An arginine stands at the edge of this site on a plant phosducin domain-containing protein, adding a positive charge to a surface otherwise rich in nonpolar and aromatic side chains. The binder was a nanobody, numbered sequentially along its chain. All structures and binding effects below came from computation rather than experiment.

Target: MREATRVVRFGSVVPISGSDFVREVSQAPADVWVVVLLYKDGIQECGILLGCLEELARRYPATKFVKIISTDCIPNYPDRNLPTVLVYNNSAVKATYLGLHQFGLRKCTPEAVALALCQSDPVLT

Starting nanobody: EVQLVESGGGLVQAGESLRLSCAASGSAFALSSVGWYRQPPGKQREGVAAIDPDDSINYAESVKGRFAISKANAKNTVYLQMNSLRPEDTAVYYCKVRFAFQHYWGQGTQVTVSS

In silico complex, binder last:
């Protein structure tokens, strides 16, 4: 029962602010992978990727998914880089993905996103 | 963990040029603010030039028109072209990278400009 409870730790993409970032992302437990979406409202490609990440969050509740308005994370972050995904583990950035095309040239699907995220690391467990 | 390695420092005469390079490790360079600081002998470290993530560039007033900062994201490298060097440009030059809430510094490279 306790292991099953740990597996269902998260389950959605949680919005955070800049003041939450260190606590929620950098200081996550060492065995937790954190997927961070940098976004802005009104950018269509951000909405497409968010939909995929919400599905992955449900499928892989042991992985922490958060979203943050891009300029709350990185001051003056240019919109042309959005959506951006950062992968954190053990207080360090392990991967960065700039733009929706990183997740599929033709169509962004939850499966394409999962493949990209797990390319080098066990991000989705 | 980002590690930074500066190169290109040395001894030159006033009026000459040098080009500094700083190679960064890690996957976040293109998303970072990158730049150069310097510490003149007996003085505090001061900003020289920076490129922000939106590609905007800022220079200290004392180096405008003489120094040029650039970067190559494909090489994770930031450069400082220093022209028309003066004895007051003598300092240890430091590369700096800022990614989100994290700040990284190089070890520094000495630039000495004799008259």
């Amino acid at each position: 029962m306790r292991e099953a409870t740990r597996v269902v730790r998260f389950g959605s993409v949680v919005p955070i602010s800049g003041s939450d970032f260190v606590r929620e992302v950098s200081q996550a437990p060492a065995d937790v992978w954190v997927v961070v979406l940098l976004y802005k409202d009104g950018i269509q490609e951000c909405g497409i990727l968010l939909g995929c990440l919400e599905e992955l969050a449900r499928r892989y509740p042991a992985t922490k998914f958060v979203k943050i308005i891009s300029t709350d994370c990185i001051p003056n972050y240019p919109d042309r880089n959005l959506p951006t995904v950062l992968v954190y583990n053990n207080s360090a950035v392990k991967a960065t993905y700039l733009g929706l095309h990183q997740f599929g040239l033709r169509k962004c699907t939850p499966e394409a996103v999962a493949l990209a995220l797990c390319q080098s690391d066990p991000v989705l467990t | 963990e980002v590690q930074l390695v500066e190169s290109g420092g040395g001894l030159v005469q006033a009026g000459e040029s040098l080009r500094l390079s700083c190679a960064a490790s890690g996957s976040a360079f293109a998303l970072s603010s990158v730049g150069w600081y310097r510490q003149p002998p007996g003085k505090q470290r001061e900003g020289v030039a920076a490129i922000d993530p939106d590609d905007s560039i800022n220079y200290a007033e004392s180096v405008k028109g003489r120094f040029a900062i650039s970067k190559a994201n494909a090489k994770n490298t930031v450069y400082l072209q220093m022209n028309s060097l003066r004895p007051e440009d003598t300092a240890v030059y430091y590369c700096k990278v800022r990614f989100a809430f994290q700040h990284y510094w190089g070890q520094g490279t000495q630039v000495t400009v004799s008259s």

Mutations were made in the nanobody, and each mutant was compared with the running best, initially the starting design.

## D55S/F99S

D55 in CDR2 formed a salt bridge with target R80, while F99 in CDR3 packed against target L86 and V93. Predicted affinity fell sharply, and no reliable pose emerged. Losing the charge, the ring or both could have been responsible.

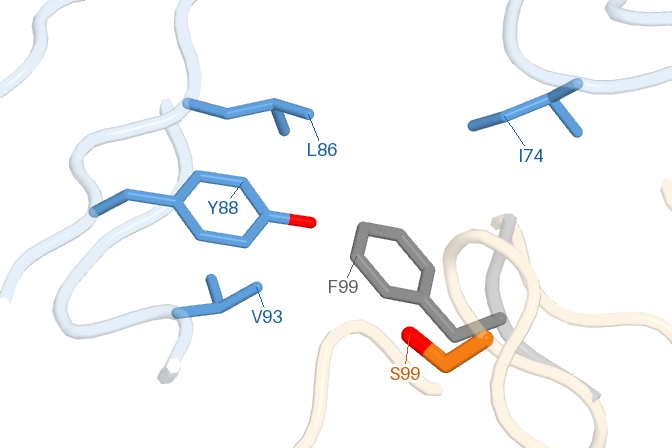
F99S overlaid on the earlier pose near target I74, L86, Y88 and V93, with the old side chain gray, the new one orange and the target blue. These views use one predicted model apiece and draw its polar contacts as dashes; the text counts only contacts that most of the models share.

## F99Y/A100Y

F99 lay against target L86 and V93, and its neighbor A100 grazed C73 and I74. The computed verdict was much weaker binding. The mutant could not be placed with confidence, so crowding by the tyrosines was only a possible explanation.

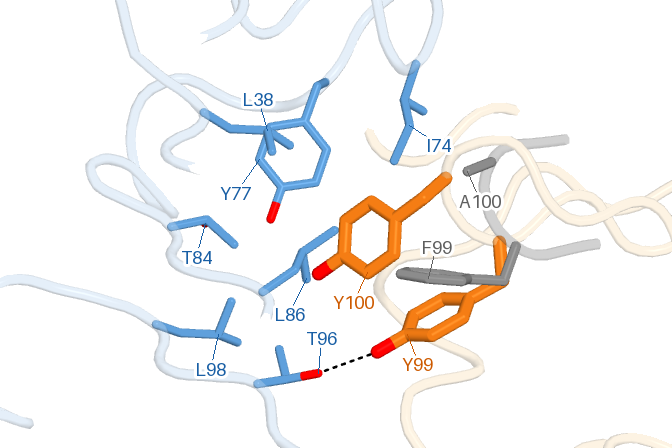
F99Y/A100Y with target residues including I74, Y77, L86 and L98.

## D55Y

This mutation replaced the partner of target R80. The sequence containing it was predicted to bind more loosely. Y55 found no stable contact, and a new hydrogen bond from binder D52 to target N76 apparently did not make up for the missing salt bridge.

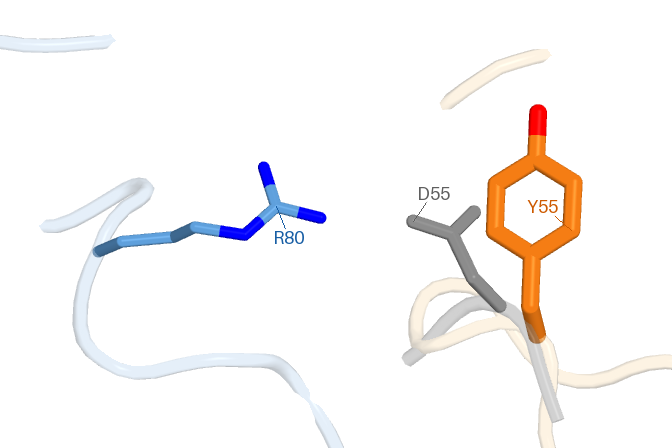
D55Y beside target R80.

## A28S/P53L

A28 in CDR1 brushed target T96, and P53 in CDR2 rested on I74. Grafting in this pair greatly loosened the modelled grip. With no dependable pose, neither mutation could be singled out.

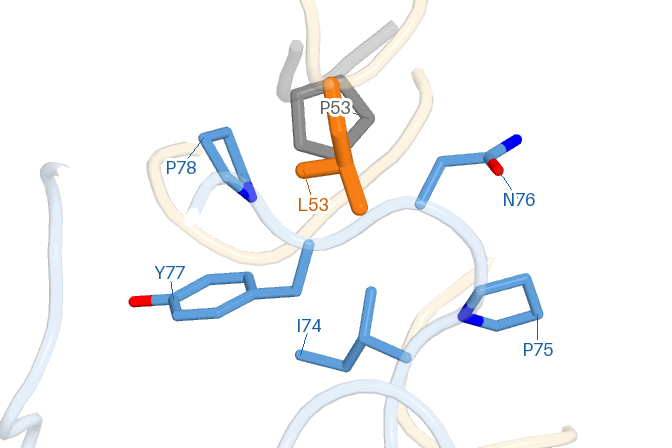
P53L beside the target loop from I74 to P78.

## D54H/F99V

D54 in CDR2 lightly touched target N76, P78 and R80, while F99 covered L86 and V93. Predicted affinity was about the same, and the starting design was kept. H54 packed against N76 and P78, but V99 only skimmed Y88 and V93. Binder E1 gained a backbone hydrogen bond with V93, and binder D52 bonded to N76. These gains may have offset the smaller side chain at 99.

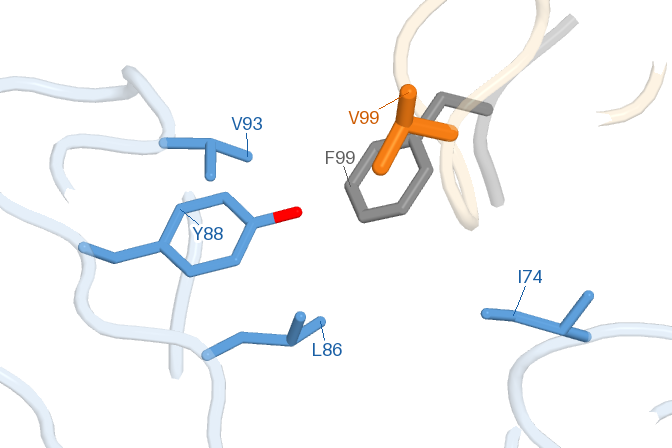
F99V with target I74, L86, Y88 and V93.

## D54T/Q102V

Both original residues made only glancing contacts, D54 with target N76, P78 and R80, and Q102 in CDR3 with Y88 and S91. Computed binding was far weaker, with no trustworthy pose. Such light contacts did not explain the loss.

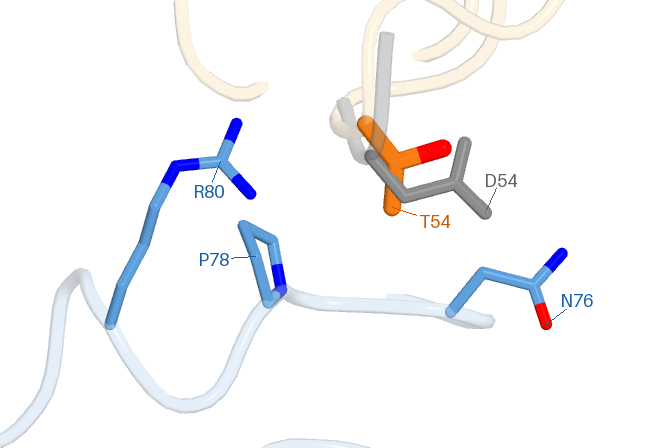
D54T near target N76, P78 and R80.

## A28I/D54S

A28 just reached target T96, and D54 skirted N76, P78 and R80. This mutant was predicted to bind more tightly and became the running best. I28 packed against V93, S54 kept the light contacts, and binder D52 hydrogen-bonded to N76. Added nonpolar packing plausibly helped, although the two mutations were not separated here.

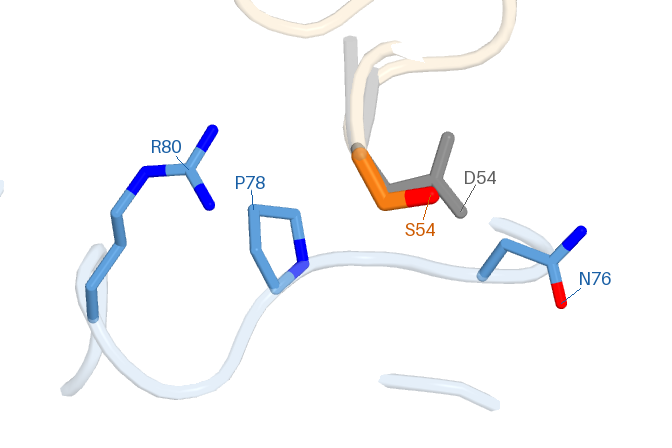
D54S near target N76, P78 and R80.

## P53L/S54K

P53 now ran lightly along the target loop from I74 to P78, with S54 near N76, P78 and R80. Introducing the pair loosened the predicted grip. L53 packed on Y77, K54 packed on N76, and binder Q102 bonded to the S91 backbone. However, binder D55 lost its salt bridge, and F99 lost a contact it had acquired with target I74. The larger residues may have shifted CDR2, and lysine may have been unwelcome near R80.

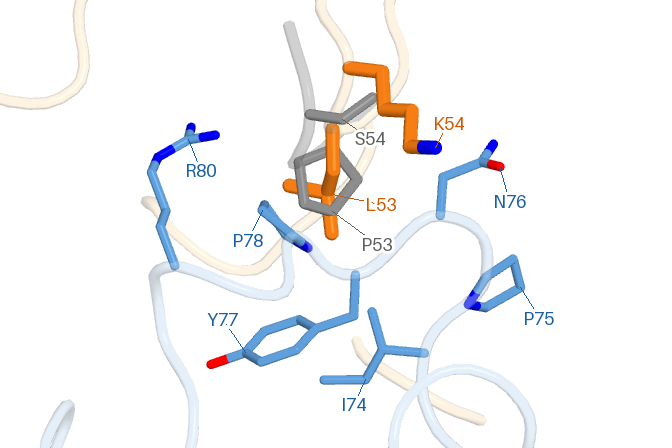
P53L/S54K with target I74 to P78 and R80.

## A100E

The methyl group of A100 made slight contact with target C73 and I74. Predicted affinity dropped steeply. E100 packed against F21 and C73 and hydrogen-bonded to Y88, but binder F99 left I74 and L86, and binder F101 left V22. The longer, charged side chain probably disturbed its aromatic neighbors.

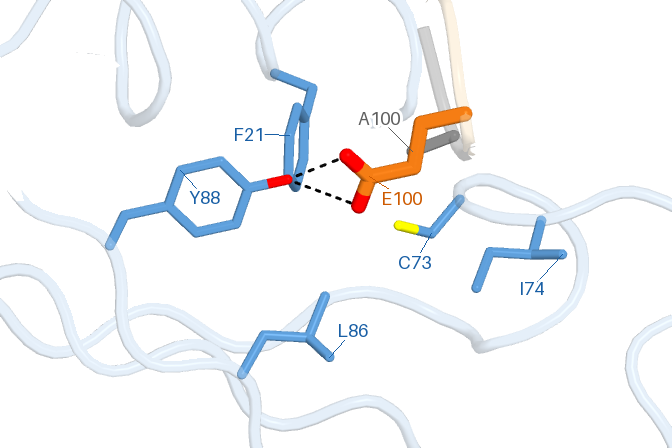
A100E with target F21, C73, I74, L86 and Y88.

## P53S/A100L

P53 bordered the target loop, and A100 sat at the edge of C73 and I74. The computation indicated weaker binding. S53 remained peripheral, while L100 packed against F21, C73, I74 and Y88. Binder D52 lost its bond to N76, and F99 again left I74 and L86. The resemblance to A100E suggested that bulk at 100 displaced F99, though P53S may have contributed.

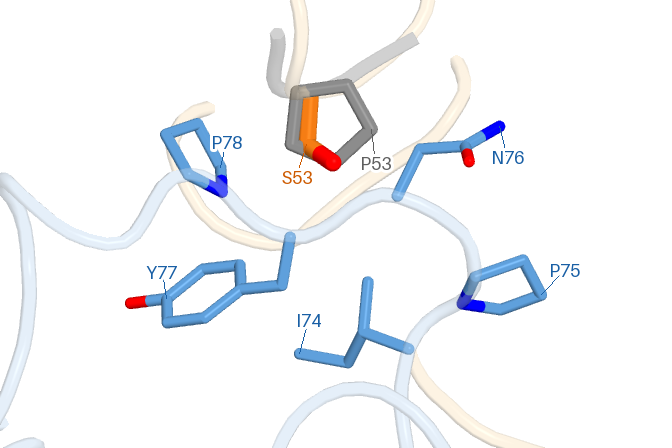
P53S beside target I74 to P78.

## S54D/H103D

S54 grazed target N76, P78 and R80, whereas H103 in CDR3 had no lasting target contact. This sequence was predicted to bind more tightly and became the running best. D54 packed against N76 and formed a backbone-to-backbone hydrogen bond with it. Binder A100 gained packing on F21, while F101 lost V22. D103 also made no lasting contact, leaving each mutation's share unclear.

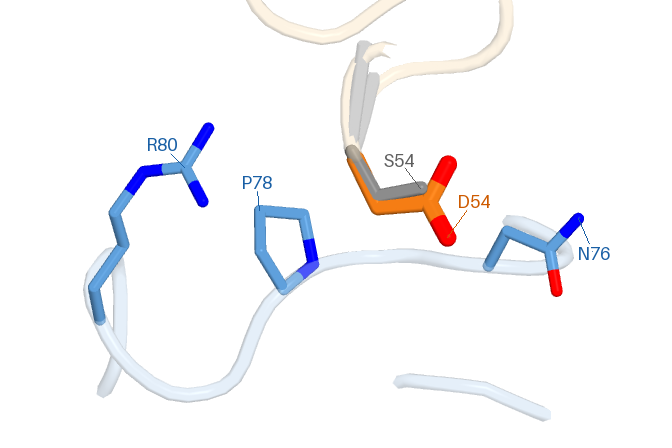
S54D with target N76, P78 and R80.

## D54S

D54 lay against target N76, bonded through its backbone. Restoring serine tightened the modelled grip, giving a new running best that retained I28 and D103. S54 hydrogen-bonded to the N76 backbone, and binder F101 regained V22. The small, neutral side chain apparently fitted this setting better.

This mutant differed from the A28I/D54S design only by H103D. The two successive gains therefore implied that D103 helped, for reasons its contacts did not reveal.

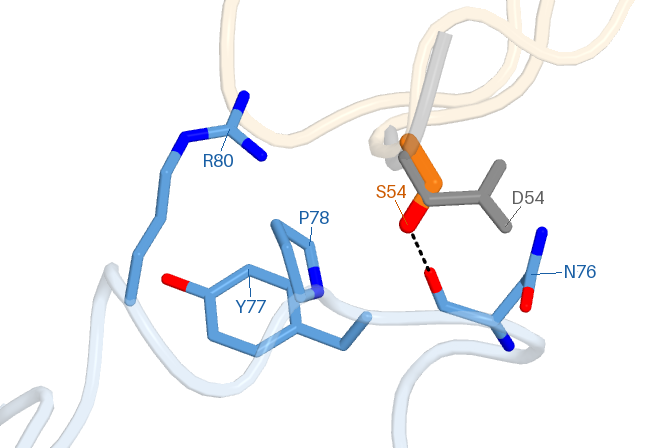
D54S with target N76, Y77, P78 and R80.

## S27E/D52S

S27 in CDR1 brushed target T96, while D52 in CDR2 packed against and hydrogen-bonded to N76. Predicted affinity was greatly diminished. E27 only skimmed V93, K94 and T96, and S52 lost steady contact. Binder P53 gained packing on I74, but S54 lost its hydrogen bond and F101 lost V22. Release of N76 was a likely cause, although D52S was not tested alone.

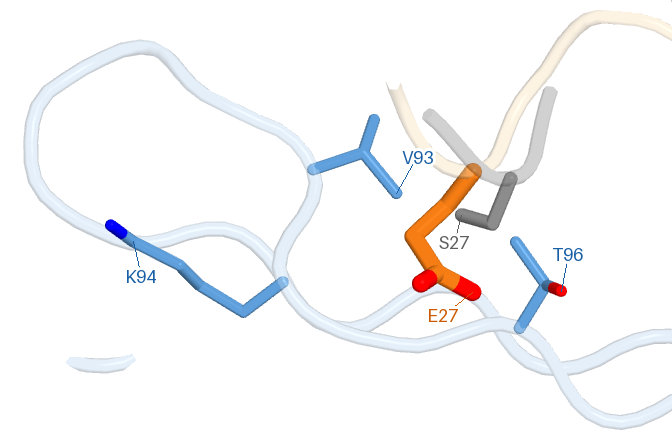
S27E near target V93, K94 and T96.

## F99Y

F99 packed against target I74, L86 and V93. With one hydroxyl added, computed binding was much weaker. Y99 retained only V93, and binder I28, D52 and S54 each lost an interaction. The hydroxyl probably fitted poorly in this nonpolar patch and shifted the whole binder, which could also account for the earlier F99Y/A100Y result.

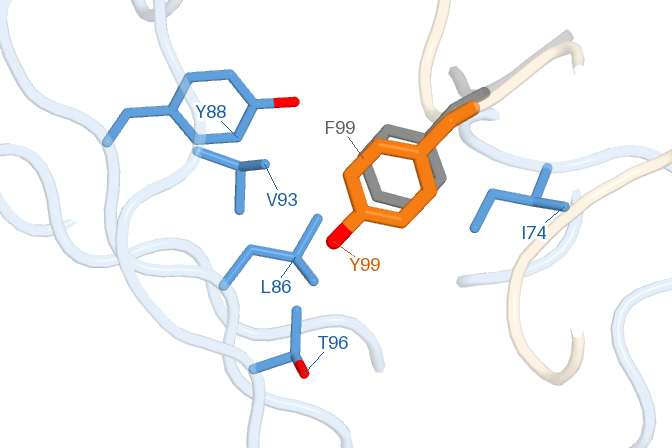
F99Y with target I74, L86, Y88, V93 and T96.

## I28L/S56T

I28 packed against target V93, and S56 in CDR2 lightly touched N76. The mutant was predicted to bind about as tightly and was not carried forward. L28 and T56 kept the same contacts, suggesting that both positions accepted conservative changes.

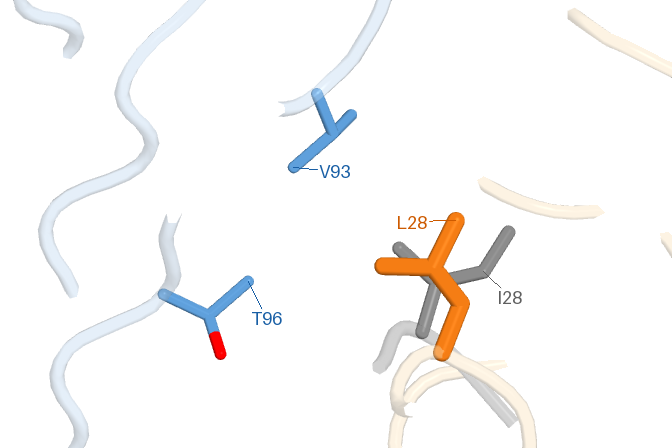
I28L with target V93 and T96.

## L31V

L31 in CDR1 packed against target Y77, T96 and L98. Shortening it loosened the predicted grip. V31 kept Y77 and L98 but lost T96. Binder S27 and A30 gained backbone hydrogen bonds to T96 and N81, respectively, while I28 lost V93 and F101 lost V22. The loop probably rearranged around the shorter side chain at the expense of packing elsewhere.

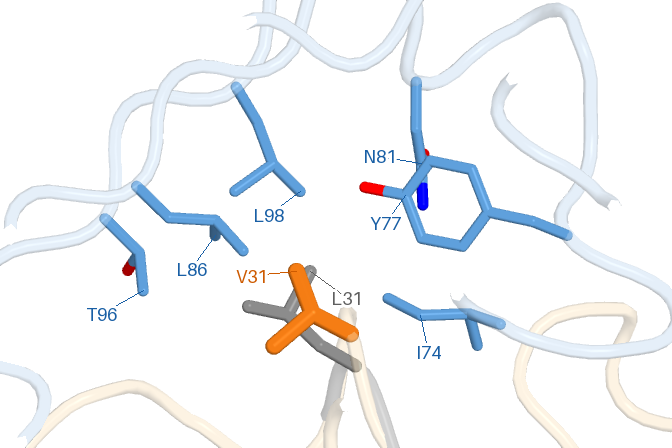
L31V with target residues including Y77, N81, T96 and L98.

## What the predictions favored

The best design overall carried A28I/D54S/H103D. It had a confidently modelled interface and was predicted to bind far better than the starting nanobody.

Final nanobody: EVQLVESGGGLVQAGESLRLSCAASGSIFALSSVGWYRQPPGKQREGVAAIDPSDSINYAESVKGRFAISKANAKNTVYLQMNSLRPEDTAVYYCKVRFAFQDYWGQGTQVTVSS

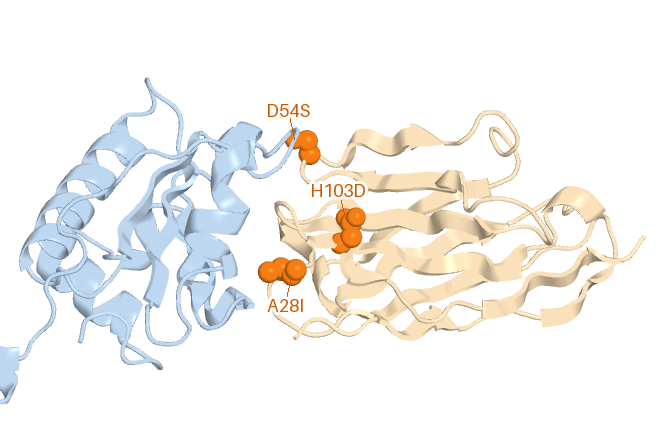
The final complex, with the target pale blue, the binder pale orange and the side chains changed from the start as orange spheres.

The predictions favored a nonpolar core, with binder F99 on target I74, L86 and V93, and binder F101 on G18, F21, V22 and C73. Between them, position 100 did best as a small alanine. In CDR1, they favored leucine at 31 against target Y77, T96 and L98, and isoleucine or leucine at 28 against V93.

In CDR2, the preferred arrangement held target N76 with D52 and S54 and kept P53. Aspartate was favored at 55, although its salt bridge with target R80 was not among the final design's main contacts, and at 103, away from direct contact. The changes to avoid were a hydroxyl at 99, bulk at 100, a shorter side chain at 31 and, less certainly, replacement of D52 or P53. New contacts generally brought no predicted benefit when they displaced the existing nonpolar packing.